# Fitting a helical minibinder to an SH3b domain-containing protein

The binder covered a surface of strands and loops on its target, an SH3b domain-containing protein from Alphaproteobacteria. One part of this surface offered an isoleucine, neighbouring alanines and a glutamate, while another offered a leucine-bearing loop and an aspartate. The 86-residue minibinder lay against them with its first and third helices.

Target sequence: MRAPGLTVVLLGFTLATTQAAAAPLDTAGATQCEARGWAKDKDPKGSNIRNAPRADAPVIGHLAPLTKIAADEWTGVEFDIVGSKGGWLLIKEPTPADGMTLDAEHAADGRGWIWGGLVGTQLATVPLRSGPRRDTPAVARFKGDNWGPDSVAVSAIHGCEGKYVEVTATPIGGKTLRGWSFAPCSAQLTTCDGWRQED

Starting binder sequence: DLDEPVDDPFLDDLRRRFLSAIEFMGEGPENLRELLRDRGREYWRDMLDELRGYDPDSGPFRYIAESYYRQFLREALDRRREHDRR

Co-folded model of the target and the binder:
């Protein structure tokens, strides 16, 4: 026996509750990780932050543009990297705190997606590996302490898993390489002292 | 000592980078610029003291010198941000 309330519920459904939700954050299928990085996007308007790991996804916020701190020196917003998918990085916890602005619907969650090609980090460990695990082959081993981690430029982050970050990296005088690095130092302005072995 | 050129081209370039950072991050308020100049001189002096133990053509010499400059940049940026919050 169907009550007349079914017809009222359908009308109430269509009249009262059809406001579209804002574009919800999409984290489906993202790999979890624990790293830090910084913005390196030279766009004077800063970097878009999106609700999904895709270039056509809705913009839900932005990172502040790089700050010029000397004639040839720039610094970007620093942040936690907590996930990755398809070359995109899920980020949160900006430094300075107002360095990432999210719209009202996403501000309480505090996370958003950025393209990994716009993100920098500082390597800290000797091996660059073929996979995000200690038992994978090293594709390179960086020089000892004489040159330190600053002798390797990171041009892109491709993904992360656990404490490993997949990067494109170029050592001074060496070939451009791609591989997985354990626990990047992730200090844009230096605190990294020399190369470390993996824990 | 930051105001005096040095013979070593690498160190003289680094000296100019210190001065440039002071100019950019100390822009506007005279008291902030003077503070950054005083702190920059201290970093420069401490850097030169440590570098005496190293070969000027070596990797460690250049790495240590860059580390002092980057630490100064971090402090200068923090002080600029603190000033701007007032």
């Amino acid at each position: 026996m169907r009550a007349p309330g079914l017809t009222v519920v359908l009308l109430g459904f269509t009249l009262a509750t059809t406001q579209a939700a804002a574009a919800p954050l999409d984290t489906a299928g993202a790999t979890q990780c624990e790293a830090r990085g910084w913005a390196k996007d030279k766009d004077p308007k800063g970097s878009n932050i999106r609700n999904a790991p895709r270039a056509d996804a809705p913009v839900i916020g932005h990172l502040a543009p790089l700050t010029k701190i000397a004639a040839d020196e720039w610094t970007g917003v620093e942040f936690d990297i907590v996930g990755s998918k398809g070359g995109w990085l899920l980020i949160k916890e900006p430094t300075p705190a107002d360095g990432m602005t999210l719209d009202a619907e996403h501000a309480a969650d505090g996370r958003g997606w950025i393209w990994g090609g716009l993100v920098g980090t500082q390597l800290a460990t000797v091996p660059l590996r073929s996979g995000p695990r200690r038992d994978t082959p090293a594709v390179a081993r960086f020089k000892g302490d004489n040159w330190g981690p600053d002798s390797v430029a990171v041009s892109a982050i491709h993904g992360c898993e656990g404490k490993y970050v997949e990067v494109t990296a170029t050592p001074i005088g060496g070939k451009t390489l791609r591989g997985w690095s354990f626990a990047p130092c992730s200090a844009q302005l230096t605190t990294c002292d020399g190369w470390r072995q993996e824990d | 000592d930051l105001d005096e050129p040095v013979d070593d081209p690498f160190l003289d370039d680094l000296r100019r980078r210190f001065l440039s950072a002071i100019e950019f991050m100390g822009e506007g308020p005279e008291n902030l610029r003077e503070l950054l100049r005083d702190r920059g001189r201290e970093y420069w002096r401490d850097m030169l003291d440590e570098l005496r133990g190293y070969d000027p053509d070596s990797g460690p010499f250049r790495y240590i010198a860059e580390s002092y400059y980057r630490q100064f940049l971090r402090e200068a940026l923090d002080r600029r941000r603190e000033h701007d919050r007032r």

Nothing was tested at the bench, so every structure and every change in binding described here was a model's prediction. Each variant added a mutation to the running best, which at first was the starting design.

## Helices 1 and 3 around target I69 and E73

The S20L variant was predicted to bind far less well than the running best. In helix 1, binder S20 had made a hydrogen bond to the backbone of target A71. Leucine has a larger side chain that cannot form this bond, so either bulk or lost bonding may have been responsible. The variant could not be placed reliably on the target, and serine stayed.

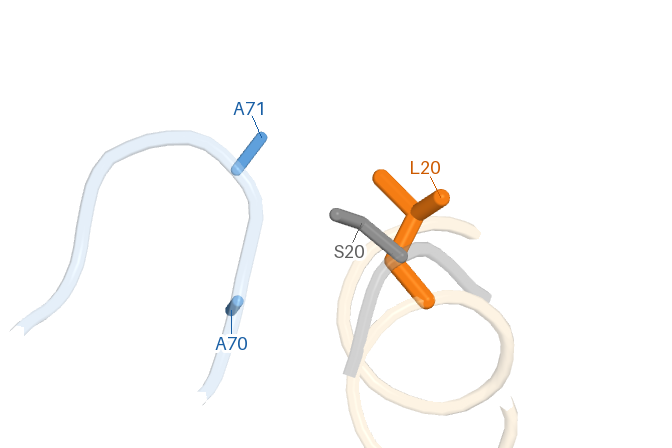
S20L beside target A70 and A71, with the old side chain in gray, the new one in orange and target residues in blue. Only one of the repeated predictions is pictured each time, with dashes for its possible hydrogen bonds; the text follows the consensus of the predictions, so the two can differ.

Consider L73I, in helix 3. Relative to the running best, predicted affinity was lowered. Binder L73 had rested against target I69, E73 and L189, spanning the strands and the loop. Isoleucine is similarly hydrophobic but branches closer to the backbone, which suggested that shape mattered here, although no dependable complex emerged to show how. Leucine was retained.

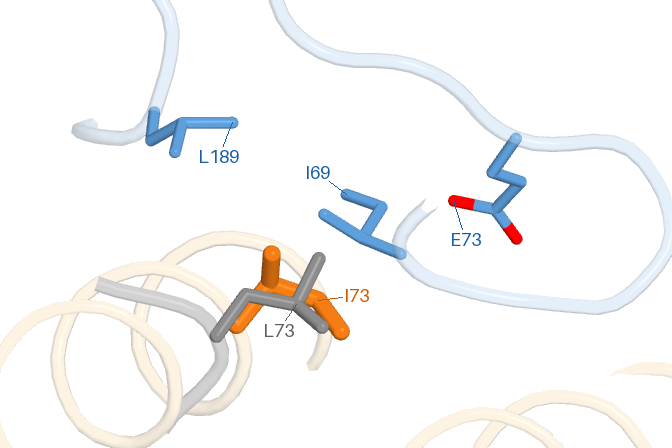
L73I among target I69, E73 and L189.

Relative to the running best, R17I made the modelled interaction weaker. Binder R17, in helix 1, had formed a salt bridge with target E73, which an uncharged isoleucine cannot do. Losing that charge pair was a likely cause, but the variant's position on the target was uncertain. The mutation was dropped.

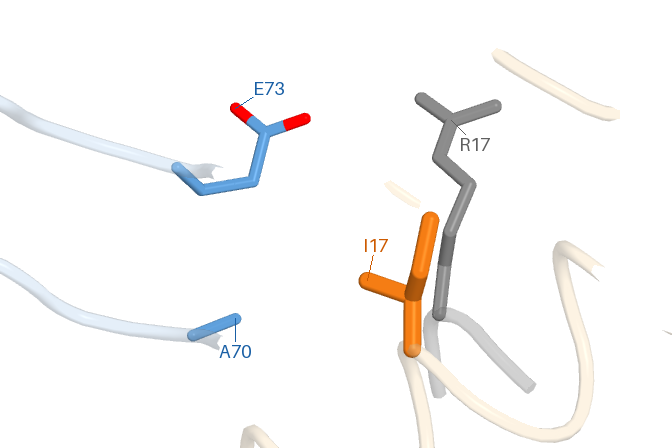
R17I with target A70 and E73.

In predicted binding, the A21K variant fell far short of the running best. Binder A21, in helix 1, had only grazed target I69 and A70. Light contact can mean that a small residue occupies a tight space, and a long, charged lysine may have had no room there. No trustworthy arrangement was found for the variant, and alanine remained.

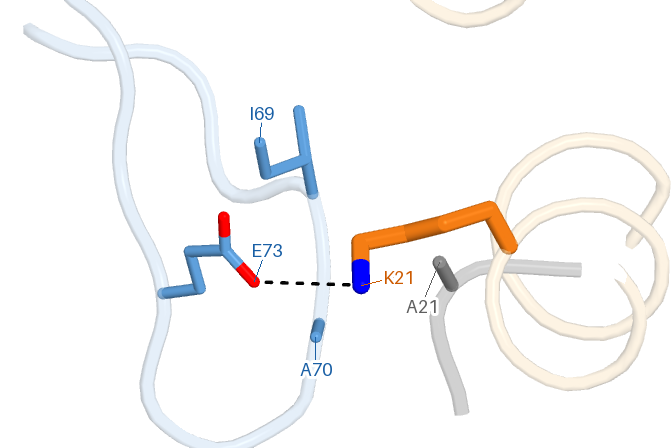
A21K near target I69, A70 and E73.

With L77V, computed affinity was neither clearly raised nor lowered relative to the running best. Binder L77, in helix 3, had lain against target T75 and L189; valine kept L189 and met I69 in place of T75. Binder P60 also lost its contact with target N146. The smaller hydrophobic residue seemed an adequate substitute, but without a gain it was not adopted.

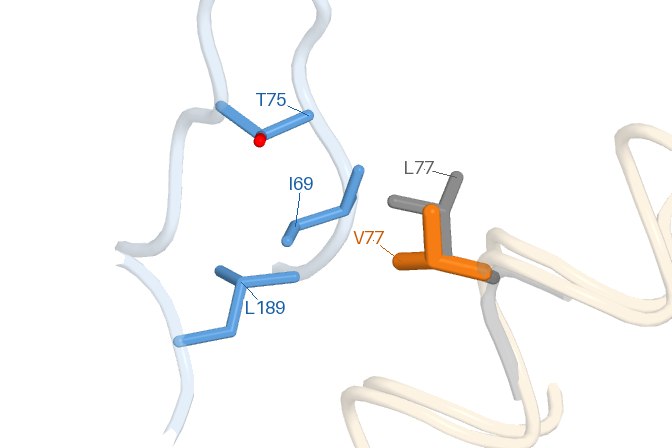
L77V with target I69, T75 and L189.

## The target's W147 loop and K68 strand

G59Q left the predicted interaction about as strong as that of the running best. Binder G59, in helix 3, had brushed target N146, whereas glutamine reached the neighbouring W147. Meanwhile, binder P60 no longer touched target N146, so one contact may simply have replaced another. The starting design remained the running best.

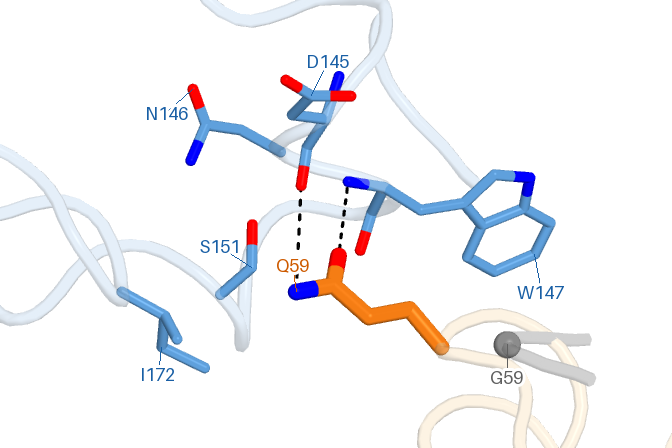
G59Q with target D145, N146, W147, S151 and I172.

The F24V variant outperformed the running best in predicted binding. In helix 1, binder F24 had covered target K68, I69, A70 and A71. Valine kept the strand contacts from K68 to A70 and gave up A71, and the contact between binder P60 and target N146 disappeared too. A compact hydrophobic side chain plausibly sat against this strand more comfortably than a large ring. F24V was carried forward as the new running best.

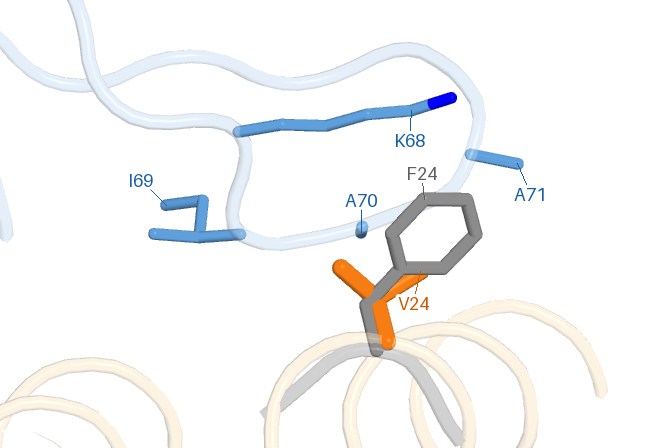
F24V against target K68, I69, A70 and A71.

Next came Y63N, in helix 3, which raised the expected affinity above that of the running best. In the F24V design, binder Y63 had leaned on target T191 and hydrogen-bonded to the backbone of C192. Asparagine instead touched target W147, and binder L73 regained the contact with target L189 that it had held at the start. The shorter side chain may have let the helix settle more favorably, even at the cost of a hydrogen bond. F24V/Y63N became the running best.

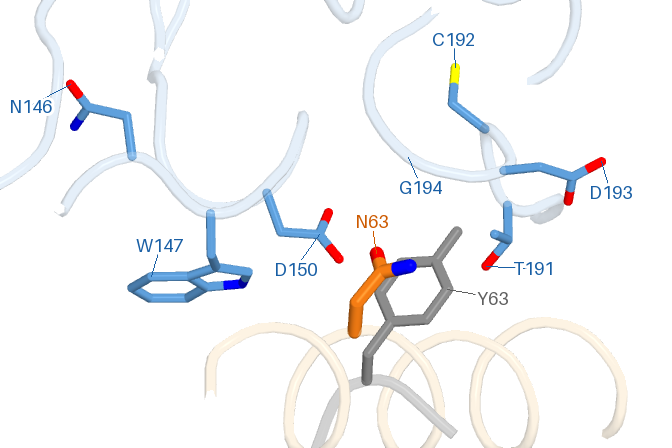
Y63N with target N146, W147, D150 and the stretch from T191 to G194.

## The target's alanine pair and the surface around D150

Relative to the running best, S20D made the computed interaction much weaker and was discarded. Like binder S20, the aspartate hydrogen-bonded to the backbone of target A71, and it also pressed against that residue. The contacts therefore did not explain the loss. One possibility was the cost of stripping water from a charged group held so close to the target.

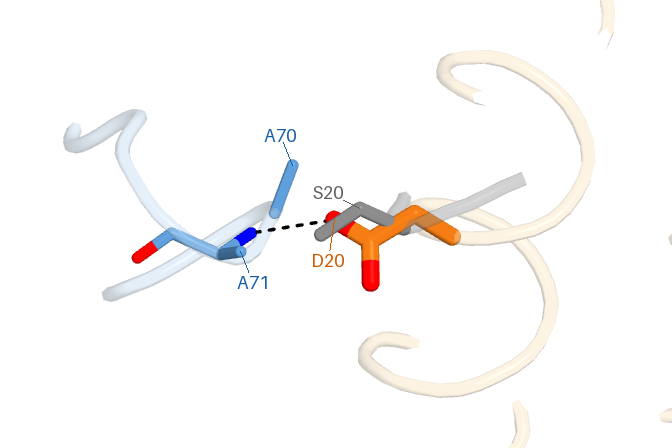
S20D beside target A70 and A71.

The M25Y variant's modelled binding lagged far behind that of the running best. Binder M25, in helix 1, had nestled against target I69. Methionine is slender and flexible, whereas tyrosine carries a rigid ring with a polar tip that may have fitted poorly. The variant's binding geometry was too uncertain to confirm this, and methionine was kept.

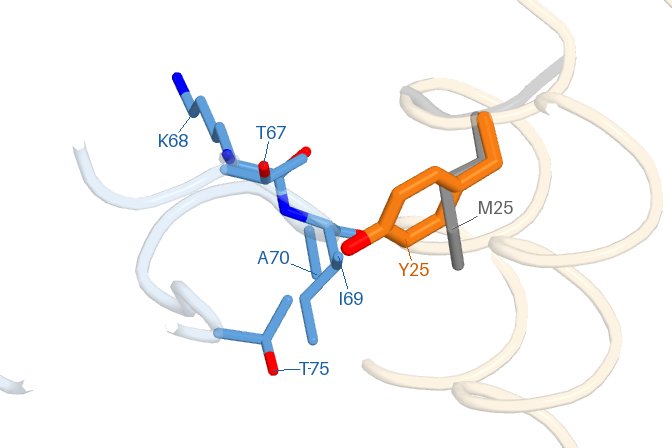
M25Y laid onto the earlier design's pose, with target T67, K68, I69, A70 and T75.

Consider E66Y, which left predicted affinity roughly level with the running best. Binder E66, in helix 3, had made only glancing contact with target D150. Tyrosine lay against that aspartate, and binder S67 gained a hydrogen bond to target D193. Removing a negative charge near another while adding contacts might have been expected to help, and the contacts did not reveal why it made so little difference. The mutation was not carried forward.

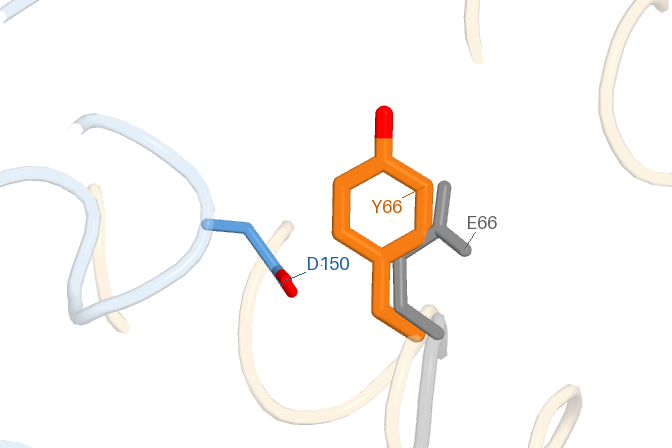
E66Y next to target D150.

A21E made the predicted interaction far weaker than that of the running best. Glutamate replaced the binder alanine that had skimmed target I69 and A70, and the model found no convincing placement for the result. Since lysine had also fared badly, the sign of the charge was unlikely to be the whole problem. Added bulk, or burial of any charge, fitted both outcomes. Alanine again stayed.

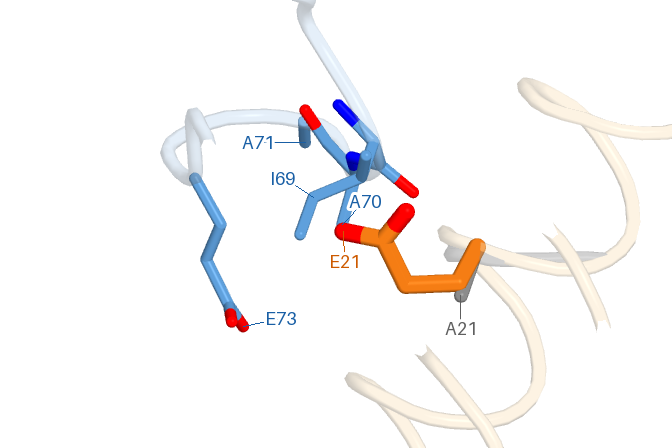
A21E superimposed on the earlier design's pose, with target I69, A70, A71 and E73.

The R62A variant underperformed the running best in computed binding. Binder R62, in helix 3, had lain against target W147, while alanine made no lasting contact with the target. Binder L73 also lost its hold on target L189. Arginine's long chain and flat, positive tip suit a tryptophan ring, and that pairing may have steadied the helix. Arginine was retained.

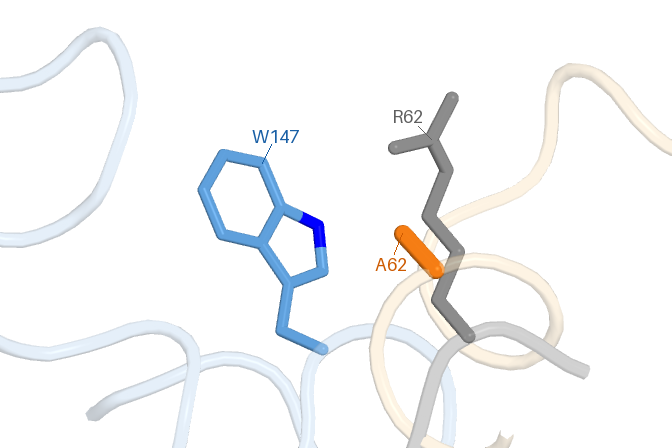
R62A beside target W147.

## The target's K68 strand and L189 loop

With V24K, expected affinity dropped far below that of the running best. Lysine touched target K68, I69 and A70 just as binder V24 had, so the contacts alone gave no explanation. Chemistry suggested one: a positive charge had arrived beside target K68, over otherwise hydrophobic side chains. Valine was kept.

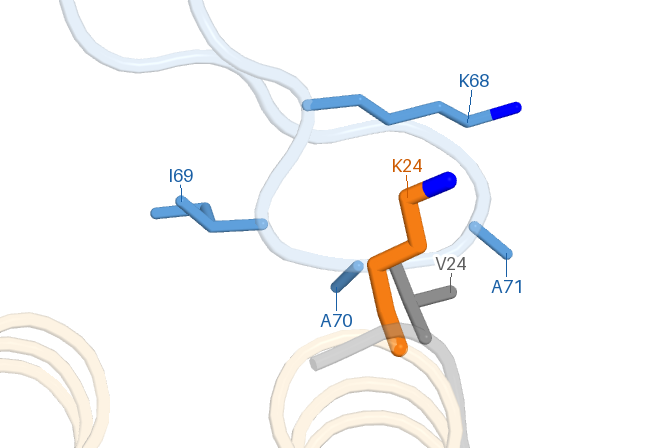
V24K against target K68, I69, A70 and A71.

Relative to the running best, R70E greatly weakened the modelled interaction. In helix 3, binder R70 had formed a salt bridge with target D150, rested on L189 and hydrogen-bonded to the backbone of T190. Glutamate is shorter, lacks arginine's hydrogen-bond donors and would tend to repel the aspartate. These were probable causes, though the variant gave no reliable structure to inspect. The mutation was rejected.

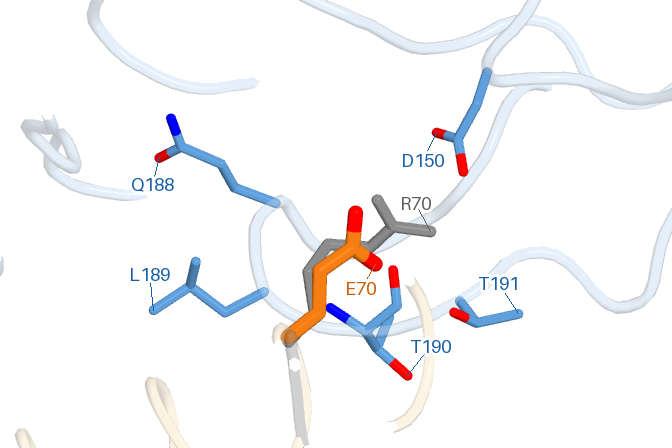
R70E overlaid on the earlier design's pose, with target D150, Q188, L189, T190 and T191.

The S20G variant was predicted to bind much less well than the running best. Glycine lost the hydrogen bond from binder S20 to the backbone of target A71 and scarcely reached target A70; it also tends to loosen helices. Together with the leucine and aspartate results, this pointed to a need for a small, neutral side chain able to hydrogen-bond. Serine remained.

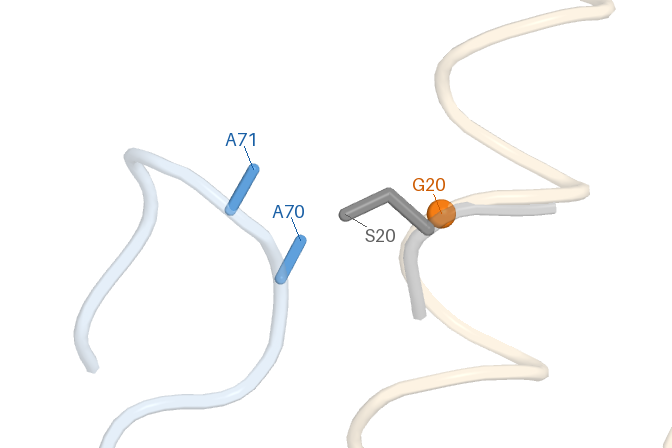
S20G beside target A70 and A71.

Consider V24F, which restored the starting residue while keeping Y63N. Predicted affinity was sharply lowered relative to the running best. Phenylalanine added target A71 to valine's contacts with K68, I69 and A70, but binder Y69 lost its hydrogen bond to target E73. The ring may have disturbed the fit nearby, consistent with the earlier preference for valine. The reversal was not kept.

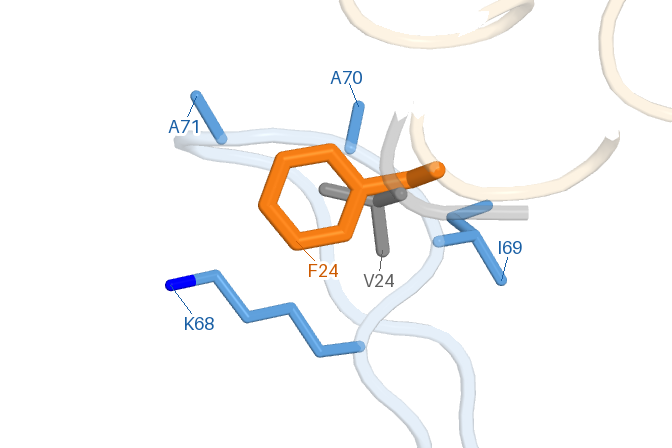
V24F against target K68, I69, A70 and A71.

## The interface as a whole

The best design overall was F24V/Y63N. It was predicted to bind far better than the starting design, and its interface was modelled with confidence.

Final binder sequence: DLDEPVDDPFLDDLRRRFLSAIEVMGEGPENLRELLRDRGREYWRDMLDELRGYDPDSGPFRNIAESYYRQFLREALDRRREHDRR

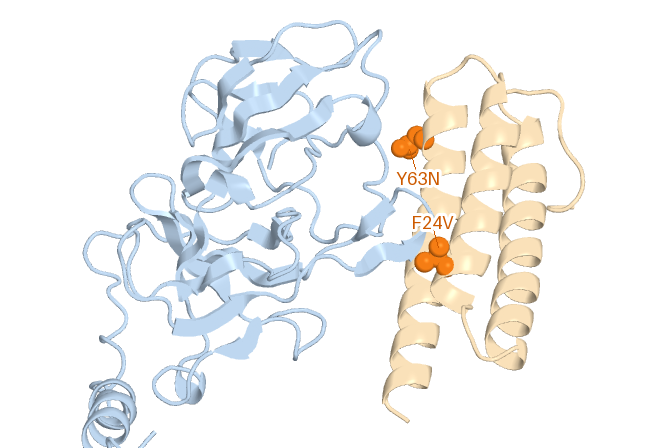
The final complex, with the target in pale blue, the binder in pale orange and the side chains changed by F24V/Y63N as orange spheres.

Along target K68 to A71, the predictions favored modest side chains on binder helix 1: a neutral hydrogen-bonding serine at position 20, a small alanine at 21, a compact hydrophobic valine at 24 and a flexible methionine at 25. Beside them, binder R17 supplied a positive partner for target E73.

On helix 3, they favored binder R70 against target D150 and the L189 loop, leucine over isoleucine at position 73, and R62 with N63 against target W147. Binder positions 59, 66 and 77 each tolerated the one alternative tried. Binder S67, Y69, R74 and R81 also touched the target, but their importance went untested.

The predictions argued against charged residues at binder positions 20, 21 and 24, leucine or glycine at 20, and the aromatic rings tried at 24 and 25. They also argued against giving up the arginines at 17, 62 and 70, above all for an acid facing target D150. On this surface, they favored matching size and charge over simply adding contacts.